A glutamate on a loop of the target, an SRPBCC family protein from Betaproteobacteria, stands out beside a largely nonpolar patch of leucines, prolines and alanines. An 85-residue helical minibinder lies against this site, mainly through its fourth helix.

Target sequence: MLTGSSCAAAAAPSAPLLVTRSIVVSAPADKVWKVVGNFGDMSYFSAAVKSTEIVSGRNNQPGAQRRITLKEGGVVVETLTARKERPYRLSYRMDESPLPVSNYRSTISVIPSGQDSKVTWSGQFNSRAAAEDGDQVAVKAITGLYDAGLASIKEVAER

Starting binder: MSRRERRERRRRLKEIKKEAEDIFKNGGSSKEVFKQLYKLLSEKRKEEAQAAVEALLELYKKDPSMKEERRDLYGILIVIILEQD

Here is the predicted structure of the unmutated complex.
């Protein structure tokens, strides 16, 4: 339902939204981690990412900042907040993004599952979409992003 | 698709681009434009949404006051690229 020509702002941010997606990858966890565990290298996500550059700090150390150039234009800037190899886990926050989200923080984890691995990508954020159903817009955008990223991880790791 | 159908489709997309530009230039709320763009996506009209976004990005390349709108337009392009059938 459109609210006419009113310039009413989107509803004030409320409780954070949560998206968690997972995929099973037919590869050992250490092999999968070699694909996703390098904060400065998102080349596995070729469906969306043109290039990745560390622009501040030291790669793979908390405080490192990456600048991601997207294929269709636009830039994402993110800061690594935690990185561990027992368990395999990488957490970061988004400093700048064209996506319709704010207060975004995320974690990627890789857990052994028999001979396979389970890769989980979780995000917590608010919507900044200028739409009546802004929360739903933001959730759909992040869900699509995570599903595409997980599929790319699976494709690369299973080579 | 015939060449006539392709030319008519390009003409329609050009009209959509001009309409999007006119809304922004005529002092319409940017929120209303973004609502229309997200509506096109919800209706699976990706090509029309992409054409409108591309026109608006071109319009705003040289306008520093529209920095946030340019950012958000790239956000819509990302959603279009990543959306599955």
């Amino acid at each position: 339902m459109l609210t006419g020509s009113s310039c009413a702002a989107a509803a004030a941010p409320s409780a954070p939204l949560l998206v968690t997606r997972s995929i099973v990858v037919s590869a050992p966890a250490d092999k999968v981690w070699k694909v996703v565990g390098n904060f400065g290298d998102m080349s596995y996500f070729s469906a969306a990412v043109k290039s990745t550059e560390i622009v501040s700090g030291r790669n793979n150390q908390p405080g490192a900042q990456r600048r991601i150039t997207l294929k269709e234009g636009g830039v994402v800037v993110e800061t690594l907040t935690a990185r561990k190899e027992r368990p395999y886990r990488l957490s970061y926050r988004m400093d700048e993004s064209p996506l319709p989200v704010s207060n975004y923080r995320s974690t990627i984890s890789v857990i052994p599952s028999g001979q396979d691995s389970k890769v989980t990508w979780s995000g917590q954020f608010n919507s900044r979409a200028a739409a009546e159903d802004g929360d739903q817009v933001a959730v759909k955008a992040i869900t699509g992003l995570y599903d595409a990223g997980l599929a790319s991880i699976k494709e690369v790791a299973e080579r | 698709m015939s060449r006539r159908e392709r030319r008519e489709r390009r003409r329609r997309l050009k009209e959509i681009k001009k309409e999007a530009e006119d809304i922004f230039k005529n002092g319409g709320s940017s929120k209303e434009v973004f609502k229309q763009l997200y509506k096109l996506l919800s209706e699976k009209r990706k090509e029309e949404a992409q054409a409108a976004v591309e026109a608006l990005l071109e319009l705003y390349k040289k306008d520093p006051s529209m920095k946030e709108e340019r950012r958000d337009l790239y956000g819509i392009l990302i959603v279009i690229i990543l959306e599955q059938d």

Every structure and every shift in binding here comes from computation, not measurement. Each mutant is made from the best design so far, called the reference, and compared with it. All changes are in the binder.

## Position 34

Could you help me understand how changing phenylalanine 34 to serine affects recognition of the target?

Predicted recognition looks essentially the same. From the second helix, either side chain only grazes the target's Ala130, so the ring probably adds little. The reference keeps Phe34.

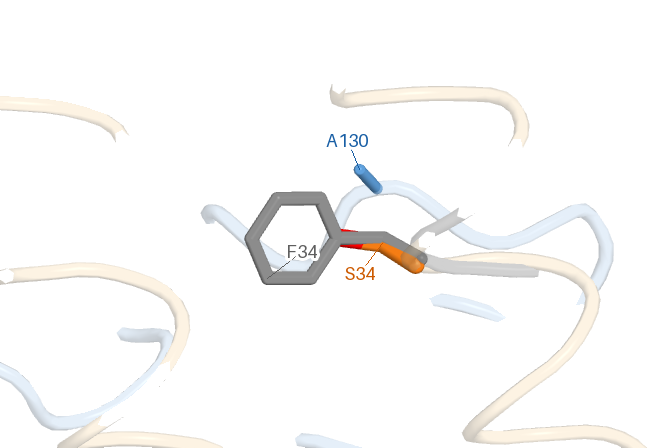
Phenylalanine 34 to serine near the target's Ala130, with the old side chain gray, the new one orange and target residues blue. In every panel, a dashed line is a polar contact in that particular model; some don't hold up in repeat predictions, and the text doesn't count them.

## Position 78

If isoleucine 78 were changed to methionine, would binding suffer?

Yes, predicted binding suffers badly. Ile78, on the fourth helix, rests against the target's Leu70, Pro98 and Leu99, whereas the mutant cannot be placed reliably. Methionine is also nonpolar, so the compact, branched shape of isoleucine may be what matters. Ile78 stays.

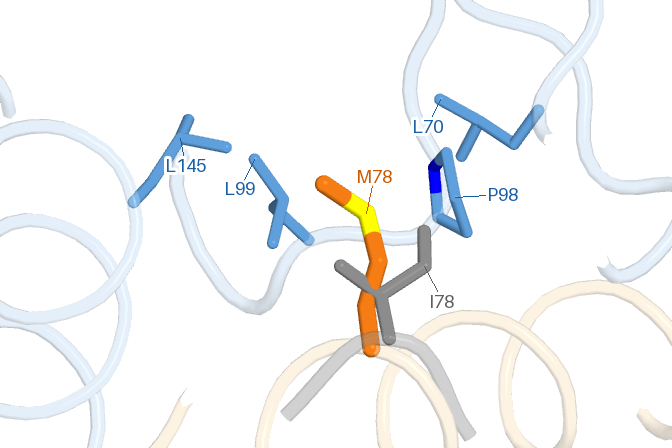
Isoleucine 78 to methionine, with the target's Leu70, Pro98, Leu99 and Leu145.

## Position 82

I need a binder at least as good as the reference. Does changing leucine 82 to phenylalanine clear that bar?

Yes, and it is predicted to surpass it by far. Leu82, on the fourth helix, meets the target's Leu145, while the ring also reaches Ala47, Ala48 and Ala148, apparently filling a nonpolar hollow. Nearby, the binder's Ile78 gains the target's Leu145, Glu83 gains Lys140, and Val79 trades Ala141 for Pro100. This mutant becomes the reference.

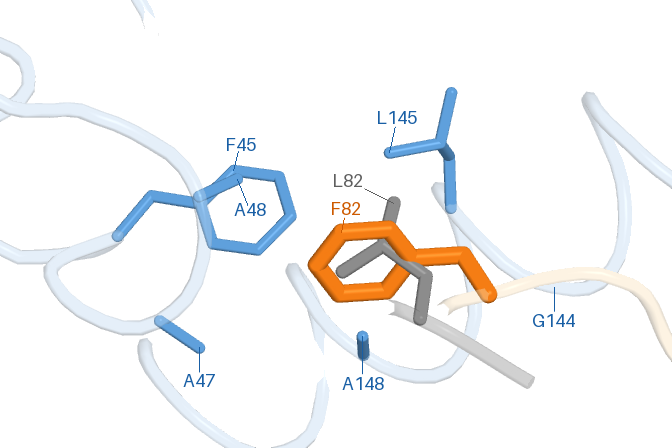
Leucine 82 to phenylalanine, with the target's Phe45, Ala47, Ala48, Gly144, Leu145 and Ala148.

## Position 81

How does changing isoleucine 81 to lysine affect recognition?

Recognition improves in the prediction. Ile81 simply leans on the target's Glu72. Lysine keeps that contact, adds a salt bridge to it and hydrogen-bonds to the backbone of the target's Ala47, which suggests that a positive charge suits this polar rim. The binder's Gln84 also leaves the target's Lys140 and Thr143 for a hydrogen bond to Asp147. Lys81 is carried forward.

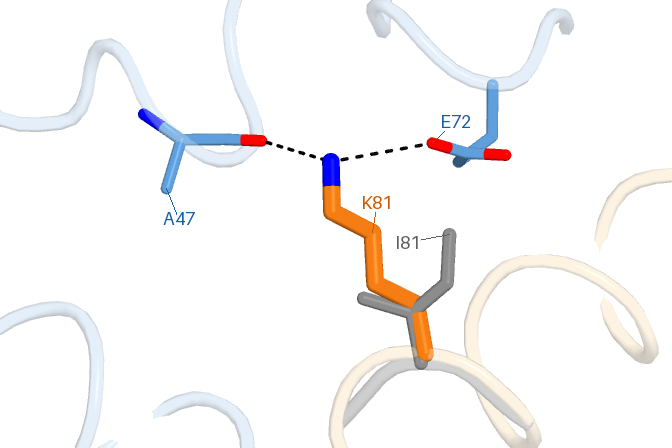
Isoleucine 81 to lysine, with the target's Ala47 and Glu72.

## Positions 34 and 38

Would binding suffer if phenylalanine 34 became alanine and tyrosine 38 became arginine?

Yes, modelled binding falls sharply. On the second helix, Tyr38 covers the target's Ala129, Ala131 and Val137, but arginine retains only Ala131. Ala34 loses the faint touch on the target's Ala130. Since serine is tolerated at 34, losing the tyrosine ring is the likelier cause, though that change is not tested alone. Neither change is kept.

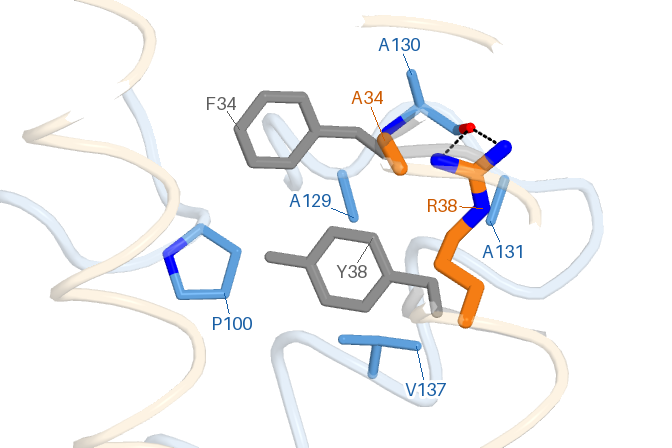
Phenylalanine 34 to alanine and tyrosine 38 to arginine, with the target's Pro100, Ala129, Ala130, Ala131 and Val137.

## Position 84

Is a mutant with glutamine 84 changed to glutamate at least as good as the reference?

Yes, it is predicted to roughly match it. Gln84, just past the fourth helix, hydrogen-bonds to the target's Asp147. Glutamate instead brings a like charge close, and the contacts do not explain why this costs so little. The reference keeps Gln84.

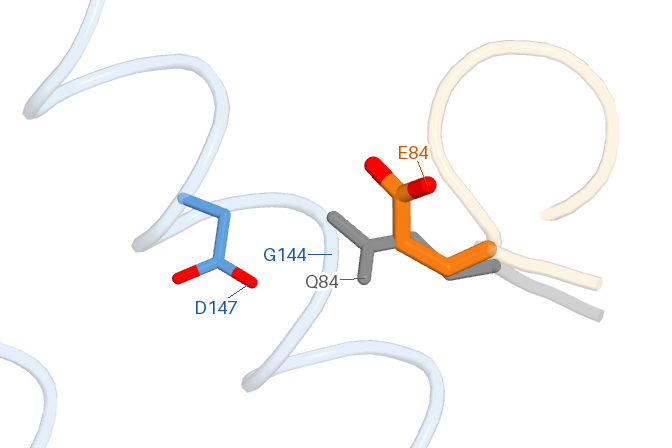
Glutamine 84 to glutamate, with the target's Gly144 and Asp147.

## Positions 24 and 41

What happens to recognition when phenylalanine 24 becomes leucine and leucine 41 becomes isoleucine?

Computed recognition improves. These positions, on the first and second helices, make no lasting contact with the target before or after. The binder's own packing may benefit, but neither change can be credited separately. Both enter the reference.

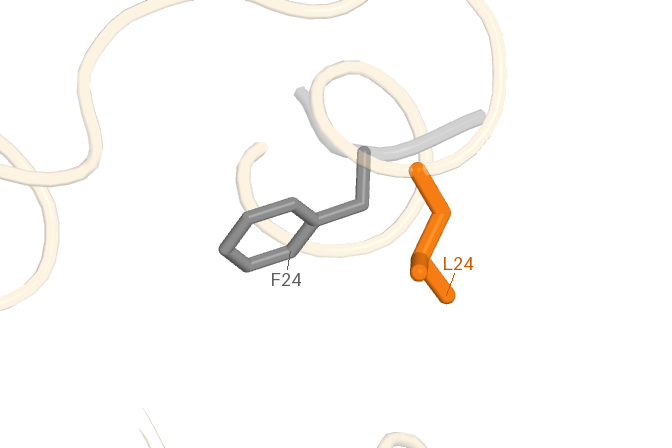
Phenylalanine 24 to leucine, with no target residue near enough to draw.

## Position 77

If leucine 77 were changed to tyrosine, would binding suffer?

Yes, it is expected to weaken. Leu77, on the fourth helix, just brushes the target's Glu72, while tyrosine presses against it. The binder's Tyr38 and Gln84 also gain contacts, so the contacts alone do not account for the loss. Perhaps the ring crowds the glutamate that pairs with the binder's Lys81. Leu77 stays.

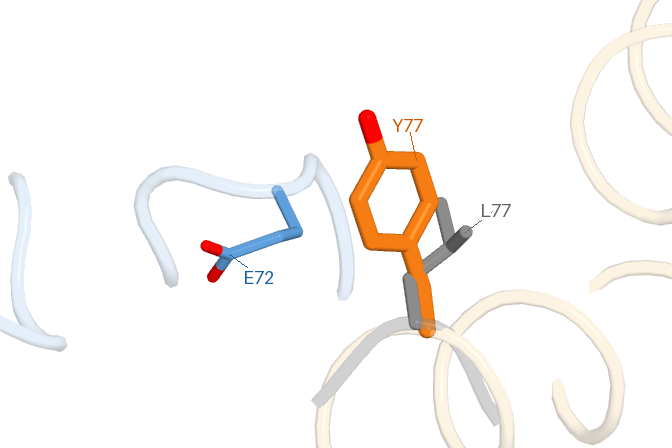
Leucine 77 to tyrosine, with the target's Glu72.

## Position 84

Does changing glutamine 84 to methionine give a binder at least as good as the reference?

No, it is predicted to fall far short. Gln84 lies against the target's Asp147 and hydrogen-bonds to it, while the mutant has no dependable placement. Glutamate is tolerated here, so the position may need polarity more than that particular bond. Gln84 is retained.

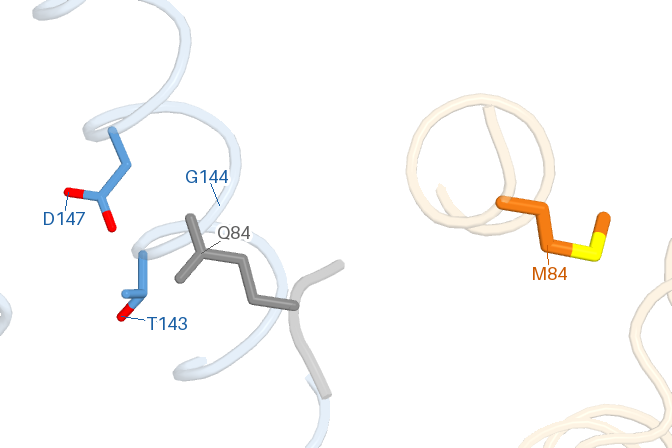
Glutamine 84 to methionine, laid onto the reference's pose, with the target's Thr143, Gly144 and Asp147.

## Position 78

I wonder how changing isoleucine 78 to arginine affects recognition?

Predicted recognition suffers greatly. Ile78 now nestles among the target's Leu70, Glu72, Leu99 and Leu145, and with arginine no trustworthy arrangement emerges. Burying a charge among leucines would be costly, and the methionine result suggests that a long, flexible chain fits poorly anyway. The change is dropped.

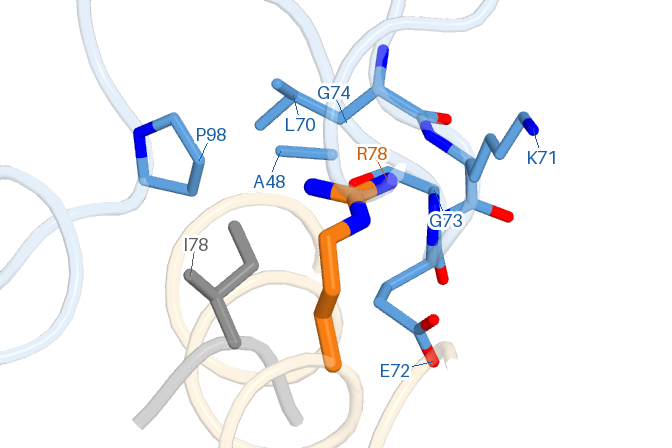
Isoleucine 78 to arginine, laid onto the reference's pose, with the target's Ala48, Leu70, Lys71, Glu72, Gly73, Gly74 and Pro98.

## Positions 81 and 82

Would binding suffer if lysine 81 and phenylalanine 82 both became methionine?

Yes, and the predicted loss is large. Met81 still touches the target's Glu72 but forms neither the salt bridge nor the hydrogen bond to Ala47. Met82 meets the target's Gly144 and Leu145, giving up the ring's contacts with Phe45, Ala47, Ala48 and Ala148. Both losses plausibly contribute, in unknown shares. The reference stands.

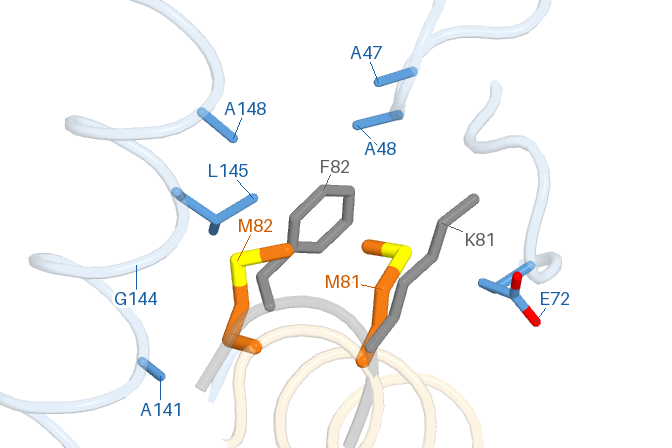
Lysine 81 and phenylalanine 82 to methionine, with the target's Ala47, Ala48, Glu72, Ala141, Gly144, Leu145 and Ala148.

## Position 42

I need to match the reference at least. Does changing serine 42 to alanine manage that?

Yes, and it comes out ahead in the prediction. Neither residue has a persistent contact with the target, so the interface offers no explanation. Alanine favors helices more than serine does and may steady the second helix. Ala42 joins the reference.

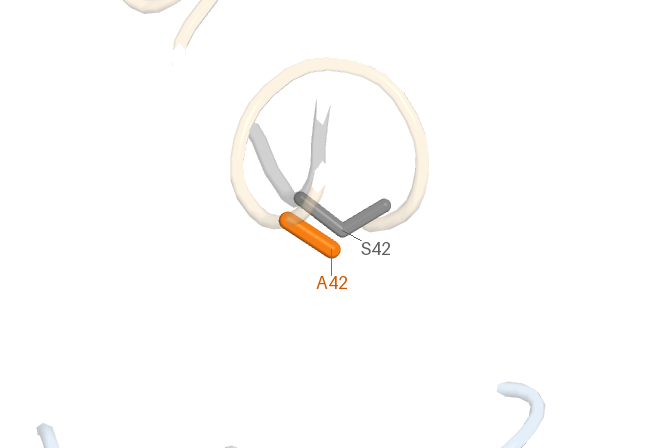
Serine 42 to alanine, with no target residue near enough to draw.

## Position 74

What does changing tyrosine 74 to arginine do to recognition?

Modelled recognition suffers. Tyr74, on the fourth helix, lies over the target's Gly73 and Gly74, while arginine touches only Gly73. Glycines leave their backbone exposed, and a flat ring probably covers it better than a flexible chain. Tyr74 stays.

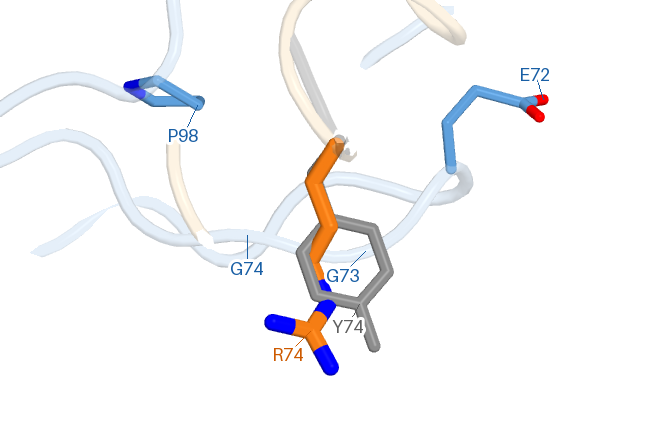
Tyrosine 74 to arginine, with the target's Glu72, Gly73, Gly74 and Pro98.

## Position 82

If phenylalanine 82 were changed to leucine, would binding suffer?

Yes, predicted binding drops steeply. Leucine reaches the target's Gly144 and Leu145 but misses Phe45, Ala47, Ala48 and Ala148. The binder's Ile78 also loses the target's Leu145, Glu83 loses Lys140, and Gln84 loses its hydrogen bond to Asp147. This single change suggests that the ring both fills the hollow and seats its neighbors. Phe82 is kept.

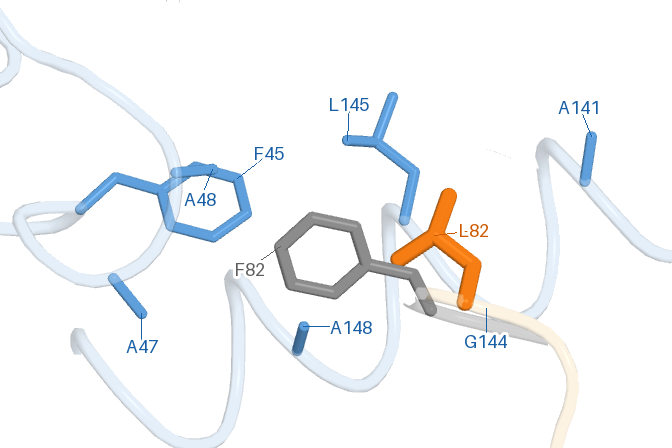
Phenylalanine 82 to leucine, with the target's Phe45, Ala47, Ala48, Ala141, Gly144, Leu145 and Ala148.

## Position 72

Does changing aspartate 72 to leucine leave the binder at least level with the reference?

No, it is predicted to fall short. The binder's Asp72, on the fourth helix, forms a salt bridge with the target's Arg128, whereas leucine only skims Arg128 and Pro98. A new hydrogen bond from the binder's Arg71 to the backbone of the target's Ser97 apparently does not compensate. Asp72 stays.

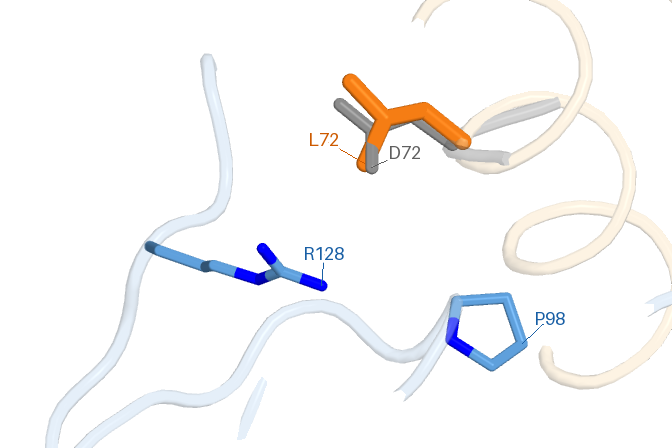
Aspartate 72 to leucine, with the target's Pro98 and Arg128.

## What does this target want from a binder?

The best design overall carries Leu24, Ile41, Ala42, Lys81 and Phe82. It is predicted to bind far better than the starting binder, with a confidently modelled interface.

Final binder: MSRRERRERRRRLKEIKKEAEDILKNGGSSKEVFKQLYKLIAEKRKEEAQAAVEALLELYKKDPSMKEERRDLYGILIVIKFEQD

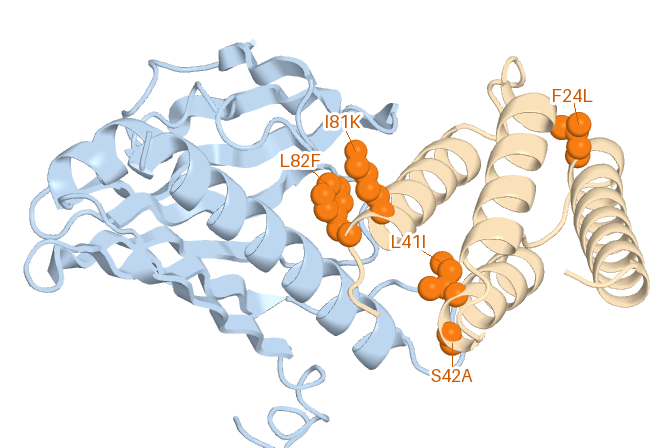
The final complex, with the target pale blue, the binder pale orange and side chains that differ from the start as orange spheres.

The predictions favor a nonpolar center on the fourth helix: an aromatic ring at 82 for the hollow lined by the target's Phe45, Ala47, Ala48, Leu145 and Ala148, and a compact, branched isoleucine at 78 among its leucines. They also favor tyrosine at 74 over the target's glycines and, less certainly, at 38 against its Ala129, Ala131 and Val137.

Around that center, they favor lysine at 81 for the target's Glu72, aspartate at 72 for its Arg128, and a polar residue at 84 beside its Asp147. Changes away from the interface can help too. The predictions argue against long, flexible chains at 78, a smaller side chain at 82, tyrosine at 77, arginine at 74, and nonpolar replacements at 72 or 84.